Researcher: The target is chicken prolyl 3-hydroxylase 1 (P3H1): SHLVCRTAIDEKQEGRSDNSHEVHVDNCILNAEALVCVKEPPAYTFRDYSAILYLNGDFEGGAFYFTELDAKTQTAEVQPQCGRAVGFSSGSENPHGVKAVTKGQRCAIALWFTL

The starting antibody Fv, numbered sequentially along each chain, is: VH: QVQLQQSGPRLVRPSQTLSLTCAISGDSVSSYKATWSWIRQSPSRGLEWLGRTWYRSKWYNDYAVSVKSRITVNPDTSRNQFTLQLNSVTPEDTALYYCARDLMYDFASKPYYFDYWGQGTLVTVSS VL: QSALTQPASVSGSPGQSITISCTGTSSDVGSYKYVNWYQQHPDKAPKVLLYEVSNRPSGVSSRFSGSKSGNTASLTISGLQAEDQADYHCSSYTSSNTWVFGGGTKLTVL

Predicted starting complex, target first:
Amino acid sequence: SHLVCRTAIDEKQEGRSDNSHEVHVDNCILNAEALVCVKEPPAYTFRDYSAILYLNGDFEGGAFYFTELDAKTQTAEVQPQCGRAVGFSSGSENPHGVKAVTKGQRCAIALWFTL
Amino acid sequence: QVQLQQSGPRLVRPSQTLSLTCAISGDSVSSYKATWSWIRQSPSRGLEWLGRTWYRSKWYNDYAVSVKSRITVNPDTSRNQFTLQLNSVTPEDTALYYCARDLMYDFASKPYYFDYWGQGTLVTVSS
Amino acid sequence: QSALTQPASVSGSPGQSITISCTGTSSDVGSYKYVNWYQQHPDKAPKVLLYEVSNRPSGVSSRFSGSKSGNTASLTISGLQAEDQADYHCSSYTSSNTWVFGGGTKLTVL
């Protein structure tokens, strides 16, 4: 497991423009230009399933979203809520990211499973 | 709070082996979230990534094509350090050598960037 | 010879904007979004400015921005300040699971 917290981008954090997590795949290295995901080390190739468990909901922004292999075309979005879990296969079928936190702090636990 | 402290000789004769050591504090050389690289810098070539070592159930190495036949990067878990060995050096290997960490942060299967660097060691290859 | 091509030097006056290019190949800059920019002041190790083309880590001014088109990545510095005078390096991950760097660009603030 892995605890992840991201604080909102505001005037005190001048200059930060990134999503909380840029689009990626959990068990392969995504090549969004070629629309392929390369399942080789140093990627965490042994991950078969992933899950995110939200620990709080008192923040704005920070939505979890899925995309096509292009890392741009959003296919689904999950709004954060305390106690909500998002489970998905770790492979190239599920590129995903987390949008910027605009107010407050987002905390979640990430879990990875190997079959 | 991660620190990388370099050591090794600053003068090496041509045809000999250049050896440098990078001691790690605040992290482990066997951390599954990190890779450990050597990078050198010269006026004529700028920054040049040489190679890395890293651990995921076993040890892996990746080396730049330009030095692949001459380079070895080894971890030492008992001393929490990693070393560079570059064989058969010539004056063209004269450079400022850095060790650096690339933290594969978060959940992502992706390269990141070099977030911590050693202090640098200027190595001169000369008769 | 560096794997990525950068101009050797650029200059600008305080308050102006400048852009530094970094040209590679389809096997590096054109393959992945893992293109980074580093700033290096004299006698210091490089420090990351941008990662994944355009992302600024915490503590990096919004004056630094990045983009990529085809095999060329660009760093833009707006509102130039005297402290921006430094060397700038691009890097890219490659399809062979290695890193490559550009030759570096010396920025002079006039």
């Amino acid at each position: 497991s892995h605890l992840v917290c991201r604080t909102a981008i505001d005037e005190k954090q001048e200059g930060r423009s990134d999503n909380s997590h840029e689009v990626h795949v959990d068990n392969c290295i995504l090549n969004a230009e070629a629309l392929v995901c390369v399942k080789e080390p140093p990627a965490y190739t042994f991950r078969d399933y992933s899950a995110i468990l939200y620990l709080n909901g008192d923040f704005e922004g920070g939505a979890f979203y899925f995309t096509e292999l292009d890392a741009k075309t959003q296919t689904a979005e999950v709004q954060p809520q305390c106690g909500r879990a998002v489970g998905f296969s770790s492979g190239s079928e599920n590129p995903h990211g987390v949008k910027a936190v605009t107010k407050g702090q987002r905390c979640a636990i990430a879990l990875w499973f190997t079959l | 709070q991660v620190q990388l402290q370099q050591s090794g000789p600053r003068l090496v004769r041509p045809s000999q082996t250049l050896s440098l050591t990078c001691a790690i504090s605040g992290d482990s050389v066997s951390s599954y979230k990190a890779t450990w690289s050597w990078i050198r810098q010269s006026p004529s070539r700028g920054l040049e990534w040489l190679g890395r070592t890293w651990y995921r159930s076993k040890w892996y190495n990746d080396y730049a094509v330009s030095v692949k036949s001459r380079i070895t990067v080894n971890p030492d878990t008992s001393r929490n350090q990693f070393t560079l060995q570059l064989n058969s050096v010539t004056p063209e290997d004269t450079a400022l050598y850095y060790c650096a960490r690339d933290l594969m942060y978060d959940f992502a299967s992706k390269p990141y960037y070099f977030d911590y660097w050693g202090q640098g060691t200027l190595v001169t290859v000369s008769s | 010879q560096s794997a990525l091509t950068q101009p050797a030097s650029v200059s600008g006056s305080p308050g102006q904007s400048i852009t530094i290019s970094c040209t590679g190949t389809s096997s590096d800059v054109g393959s992945y979004k893992y293109v980074n920019w580093y700033q290096q002041h004299p006698d210091k190790a490089p420090k990351v400015l941008l990662y994944e083309v355009s992302n600024r880590p915490s503590g990096v001014s919004s004056r630094f921005s990045g983009s990529k088109s085809g095999n060329t990545a660009s760093l833009t510095i707006s509102g130039l300040q005297a402290e921006d005078q430094a060397d700038y390096h691009c890097s890219s991950y490659t399809s062979s699971n290695t890193w490559v760097f550009g030759g570096g660009t010396k920025l002079t603030v006039l």

Modeller: All structures and binding effects here are computed rather than measured, and may be mistaken.

Researcher: Does VH F107→W, in CDR-H3, weaken binding?

Modeller: Yes, it is predicted to. The phenylalanine rests against target V4, H21, A110 and W112, a largely nonpolar patch. The tryptophan cannot be placed reliably, so it is only an inference that its larger ring fits poorly. VH F107 stays.

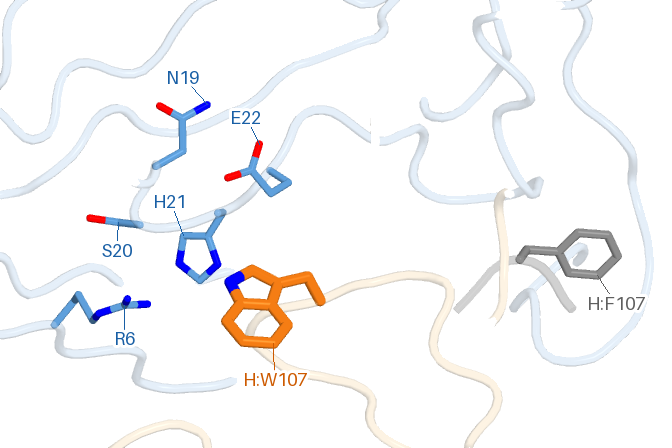
VH F107→W near target R6, N19, S20, H21 and E22, with the old binder overlaid on the new model, the old side chain gray, the new one orange and target residues blue. Throughout, dashed lines are the polar contacts of just the one model drawn; the text goes by what most predictions agree on, which may be fewer bonds.

Researcher: What's the binding outcome of VH M104→Y, in the same loop?

Modeller: A large predicted reduction. Methionine lies against target P42, and its backbone hydrogen-bonds to target Y44. The tyrosine's position is uncertain, so contacts cannot explain the drop. The replacement is discarded.

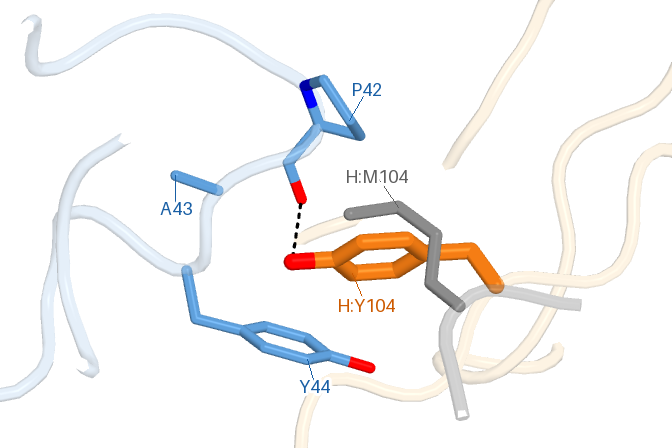
VH M104→Y beside target P42, A43 and Y44.

Researcher: Can you tell me whether VH M104→W damages the interface?

Modeller: No, it is predicted to benefit binding. Tryptophan keeps the contact with target P42 and the backbone bond to Y44, and also reaches target I29 and A43, probably burying more nonpolar surface. Meanwhile, VL N97 trades its packing against target P42 for a hydrogen bond to E40. This becomes the best design so far.

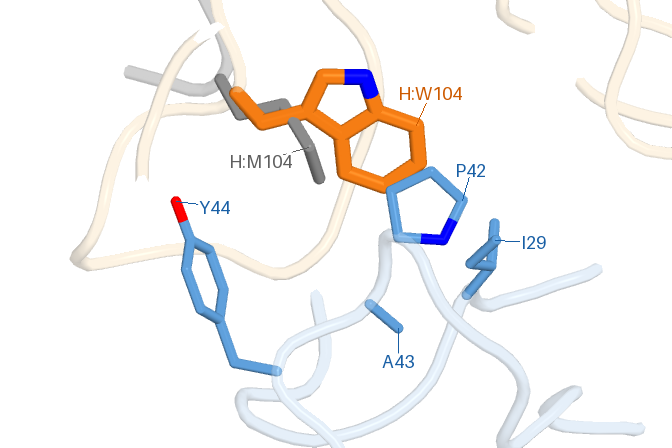
VH M104→W with target I29, P42, A43 and Y44.

Researcher: Does VL N97→Y, in CDR-L3, weaken that design's binding?

Modeller: Yes, severely, in the prediction. The asparagine's compact amide hydrogen-bonds to target E40. A bulky ring may be unable to take over that role, but the tyrosine has no dependable placement to confirm it. VL N97 is kept.

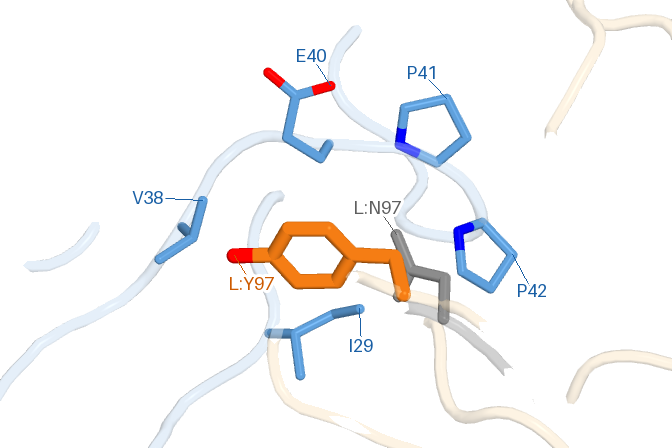
VL N97→Y near target I29, V38, E40, P41 and P42.

Researcher: What's the outcome of VH K33→W, in CDR-H1?

Modeller: No meaningful shift in predicted binding. Lysine and tryptophan both only graze target Y44, so the ring seems to find little to bury. Neighbouring VH Y32 exchanges packing against that tyrosine for a backbone hydrogen bond to it. The lysine remains.

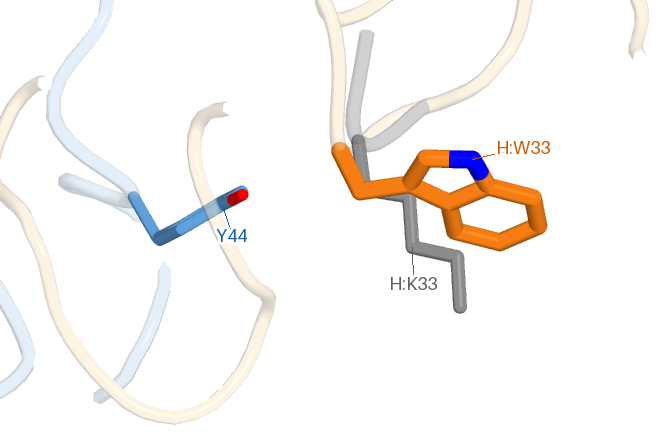
VH K33→W beside target Y44.

Researcher: Would VH W54→Y, in CDR-H2, damage the interface?

Modeller: No, binding is expected to benefit. Either ring lies against target P41 and P42, and aromatic faces pair well with prolines. With tyrosine, VH T35, R52 and R56 also close onto target P42, although VH R56 loses target F46 and VH D106 loses target H2. The smaller ring may let its neighbours settle around the proline. This is now the best design so far.

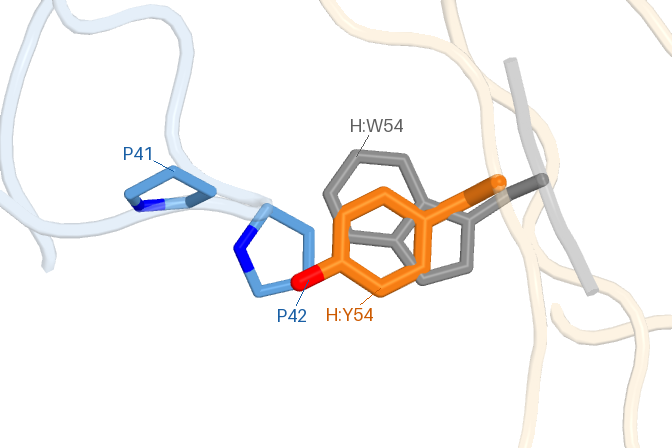
VH W54→Y with target P41 and P42.

Researcher: Does VH K110→R, in CDR-H3, weaken binding?

Modeller: No, modelled binding looks unaffected. Lysine only brushes target E22 and H24, whereas arginine leans on H24 and hydrogen-bonds to the target V23 backbone. However, VH F107 loses contact with target R6 and H21, and VH S109 with target N27. Gains and losses may cancel, and VH K110 stays.

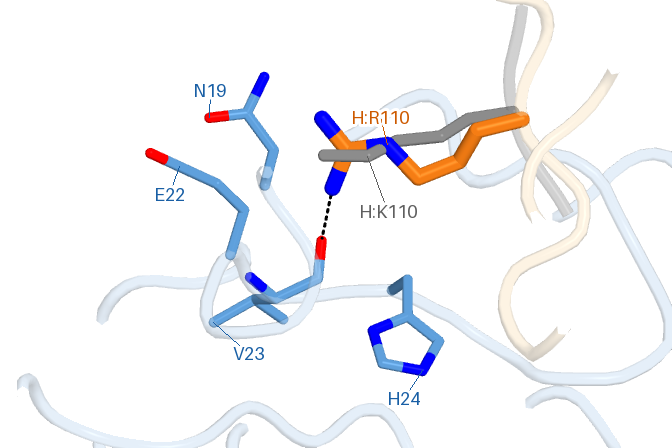
VH K110→R near target N19, E22, V23 and H24.

Researcher: What does VH A108→S, also in CDR-H3, do to binding?

Modeller: It brings a predicted reduction. Both residues sit against target H24, and serine gains no hydrogen bond to the target. Its hydroxyl may be unwelcome in a tight space, though the contacts show no clear cause. Serine is not adopted.

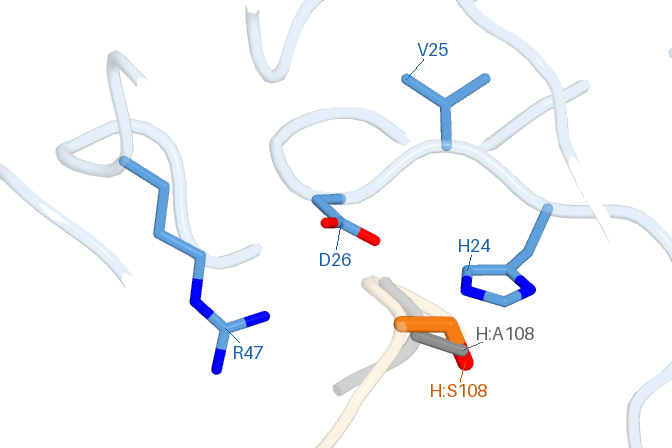
VH A108→S with target H24, V25, D26 and R47.

Researcher: Can you tell me whether VH R56→V, in CDR-H2, harms the interface?

Modeller: Yes, predicted binding suffers greatly. Arginine hydrogen-bonds to the target P42 backbone and lies along P42 and Y44. Valine touches target Y44 and F46, but its short, nonpolar side chain cannot make that bond. VH T35 also loses target P42, and VH W104 loses target I29, suggesting that arginine helps seat the whole region. It is retained.

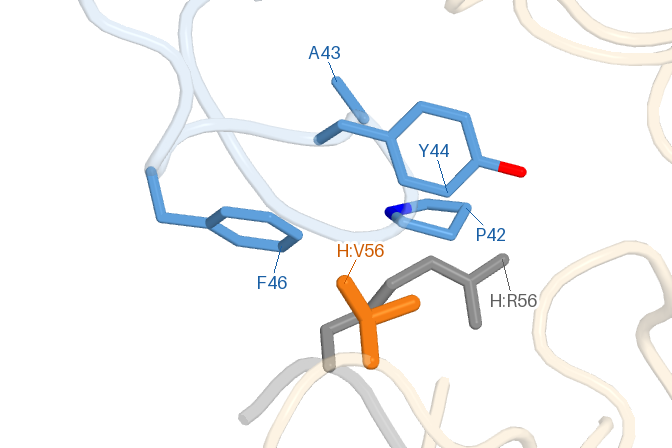
VH R56→V beside target P42, A43, Y44 and F46.

Researcher: Does VL G30→H, in CDR-L1, weaken binding?

Modeller: No, computed binding is about the same. Glycine scarcely reaches target E33, and histidine makes no lasting contact with the target, so the position appears peripheral. The best design so far is unchanged.

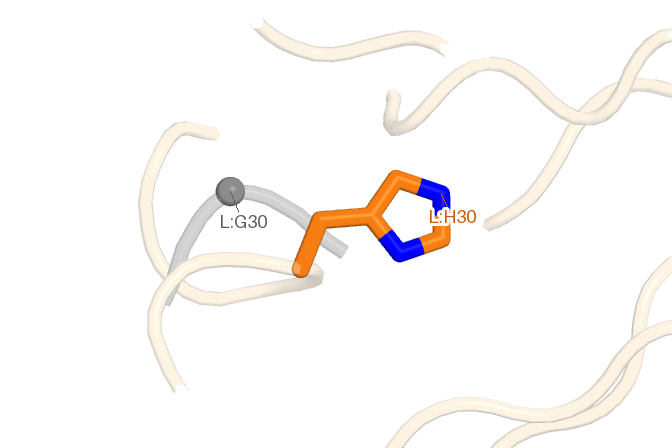
VL G30→H, with no target residue close enough to be drawn.

Researcher: What's the binding outcome of VH A108→G?

Modeller: A slight predicted improvement. Where alanine presses against target H24, glycine skims target H24, V25, D26, Y44 and R47. VH Y105 gains a hydrogen bond to target H21 and contact with H24, while VH F107 loses target R6. Removing the methyl may give the loop room or flexibility to settle. This variant becomes the best design so far.

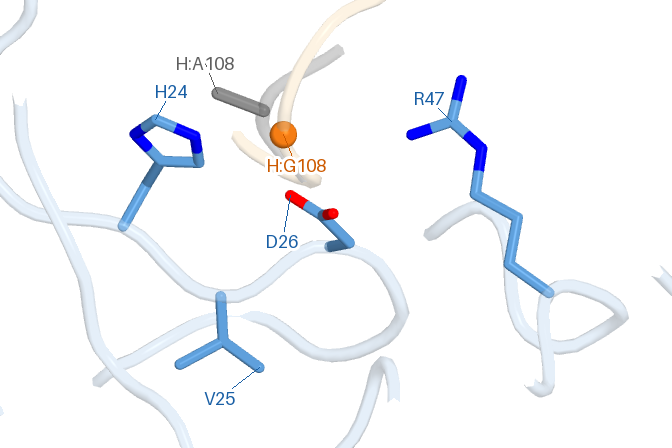
VH A108→G with target H24, V25, D26 and R47.

Researcher: Would VH W104→D damage the interface?

Modeller: Yes, binding is expected to suffer. In the best design so far, tryptophan covers target I29 and P42, whereas aspartate only just reaches target Y44. A short, charged side chain seems poorly suited to that nonpolar surface, and a new salt bridge from VH D106 to target R6 does not compensate. VH W104 stays.

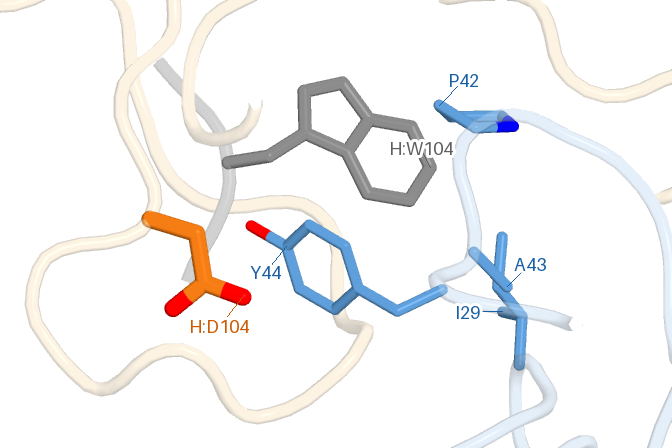
VH W104→D near target I29, P42, A43 and Y44.

Researcher: Does VH Y54→M weaken binding?

Modeller: Yes, according to the prediction. Methionine meets target P41 and P42 as tyrosine does, so the direct contacts do not explain it. A flexible chain may support the prolines less well than a compact ring. Elsewhere, VH Y32 loses its backbone bond to target Y44. VH Y54 is kept.

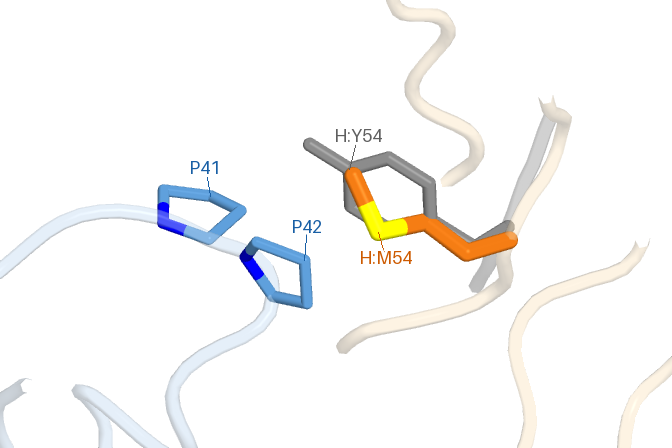
VH Y54→M with target P41 and P42.

Researcher: What's the outcome of VH W104→I?

Modeller: A reduction in predicted binding. Isoleucine touches target P42 and Y44 and makes a backbone hydrogen bond to Y44, but lacks tryptophan's contact with target I29. VH T35 and R56 also stop packing against target P42. Being nonpolar is apparently not enough without the reach and shape, so tryptophan remains.

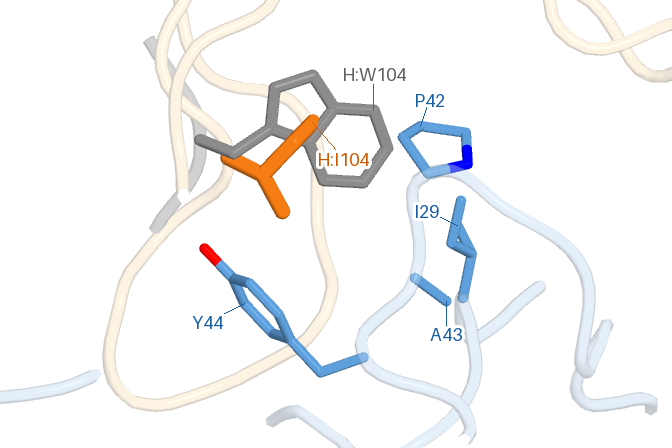
VH W104→I beside target I29, P42, A43 and Y44.

Researcher: Which design ranks best overall?

Modeller: The one carrying VH W54→Y/M104→W/A108→G, which is predicted to bind far better than the start and has a confidently modelled interface.

Its sequence is: VH: QVQLQQSGPRLVRPSQTLSLTCAISGDSVSSYKATWSWIRQSPSRGLEWLGRTYYRSKWYNDYAVSVKSRITVNPDTSRNQFTLQLNSVTPEDTALYYCARDLWYDFGSKPYYFDYWGQGTLVTVSS VL: QSALTQPASVSGSPGQSITISCTGTSSDVGSYKYVNWYQQHPDKAPKVLLYEVSNRPSGVSSRFSGSKSGNTASLTISGLQAEDQADYHCSSYTSSNTWVFGGGTKLTVL

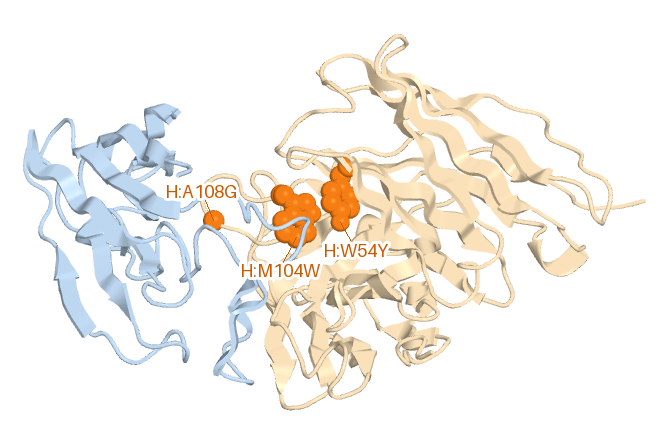
The whole final complex, with the target pale blue, the binder pale orange and VH W54→Y/M104→W/A108→G marked by orange spheres.

Researcher: What does this target want from a binder?

Modeller: The predictions favor a close enclosure of the target loop from P41 to Y44. That means tyrosine at VH 54 against the prolines, tryptophan at VH 104 spanning target I29 and P42, and hydrogen bonds to the loop's backbone from arginine at VH 56 and asparagine at VL 97.

They also favor phenylalanine at VH 107 against target V4, A110 and W112, and a minimal residue at VH 108, with glycine slightly ahead of alanine. VH S109 bonds to the backbone of target V25, D26 and Y44, and VL Y32 and Y34 cover target I29, though no variant tests those positions.

The predictions argue against tyrosine, aspartate or isoleucine at VH 104, valine at VH 56, methionine at VH 54, tryptophan at VH 107, serine at VH 108 and tyrosine at VL 97. The larger side chains tried at VH 33, VH 110 and VL 30 bring no clear predicted gain, so added bulk appears useful only where its shape matches the target.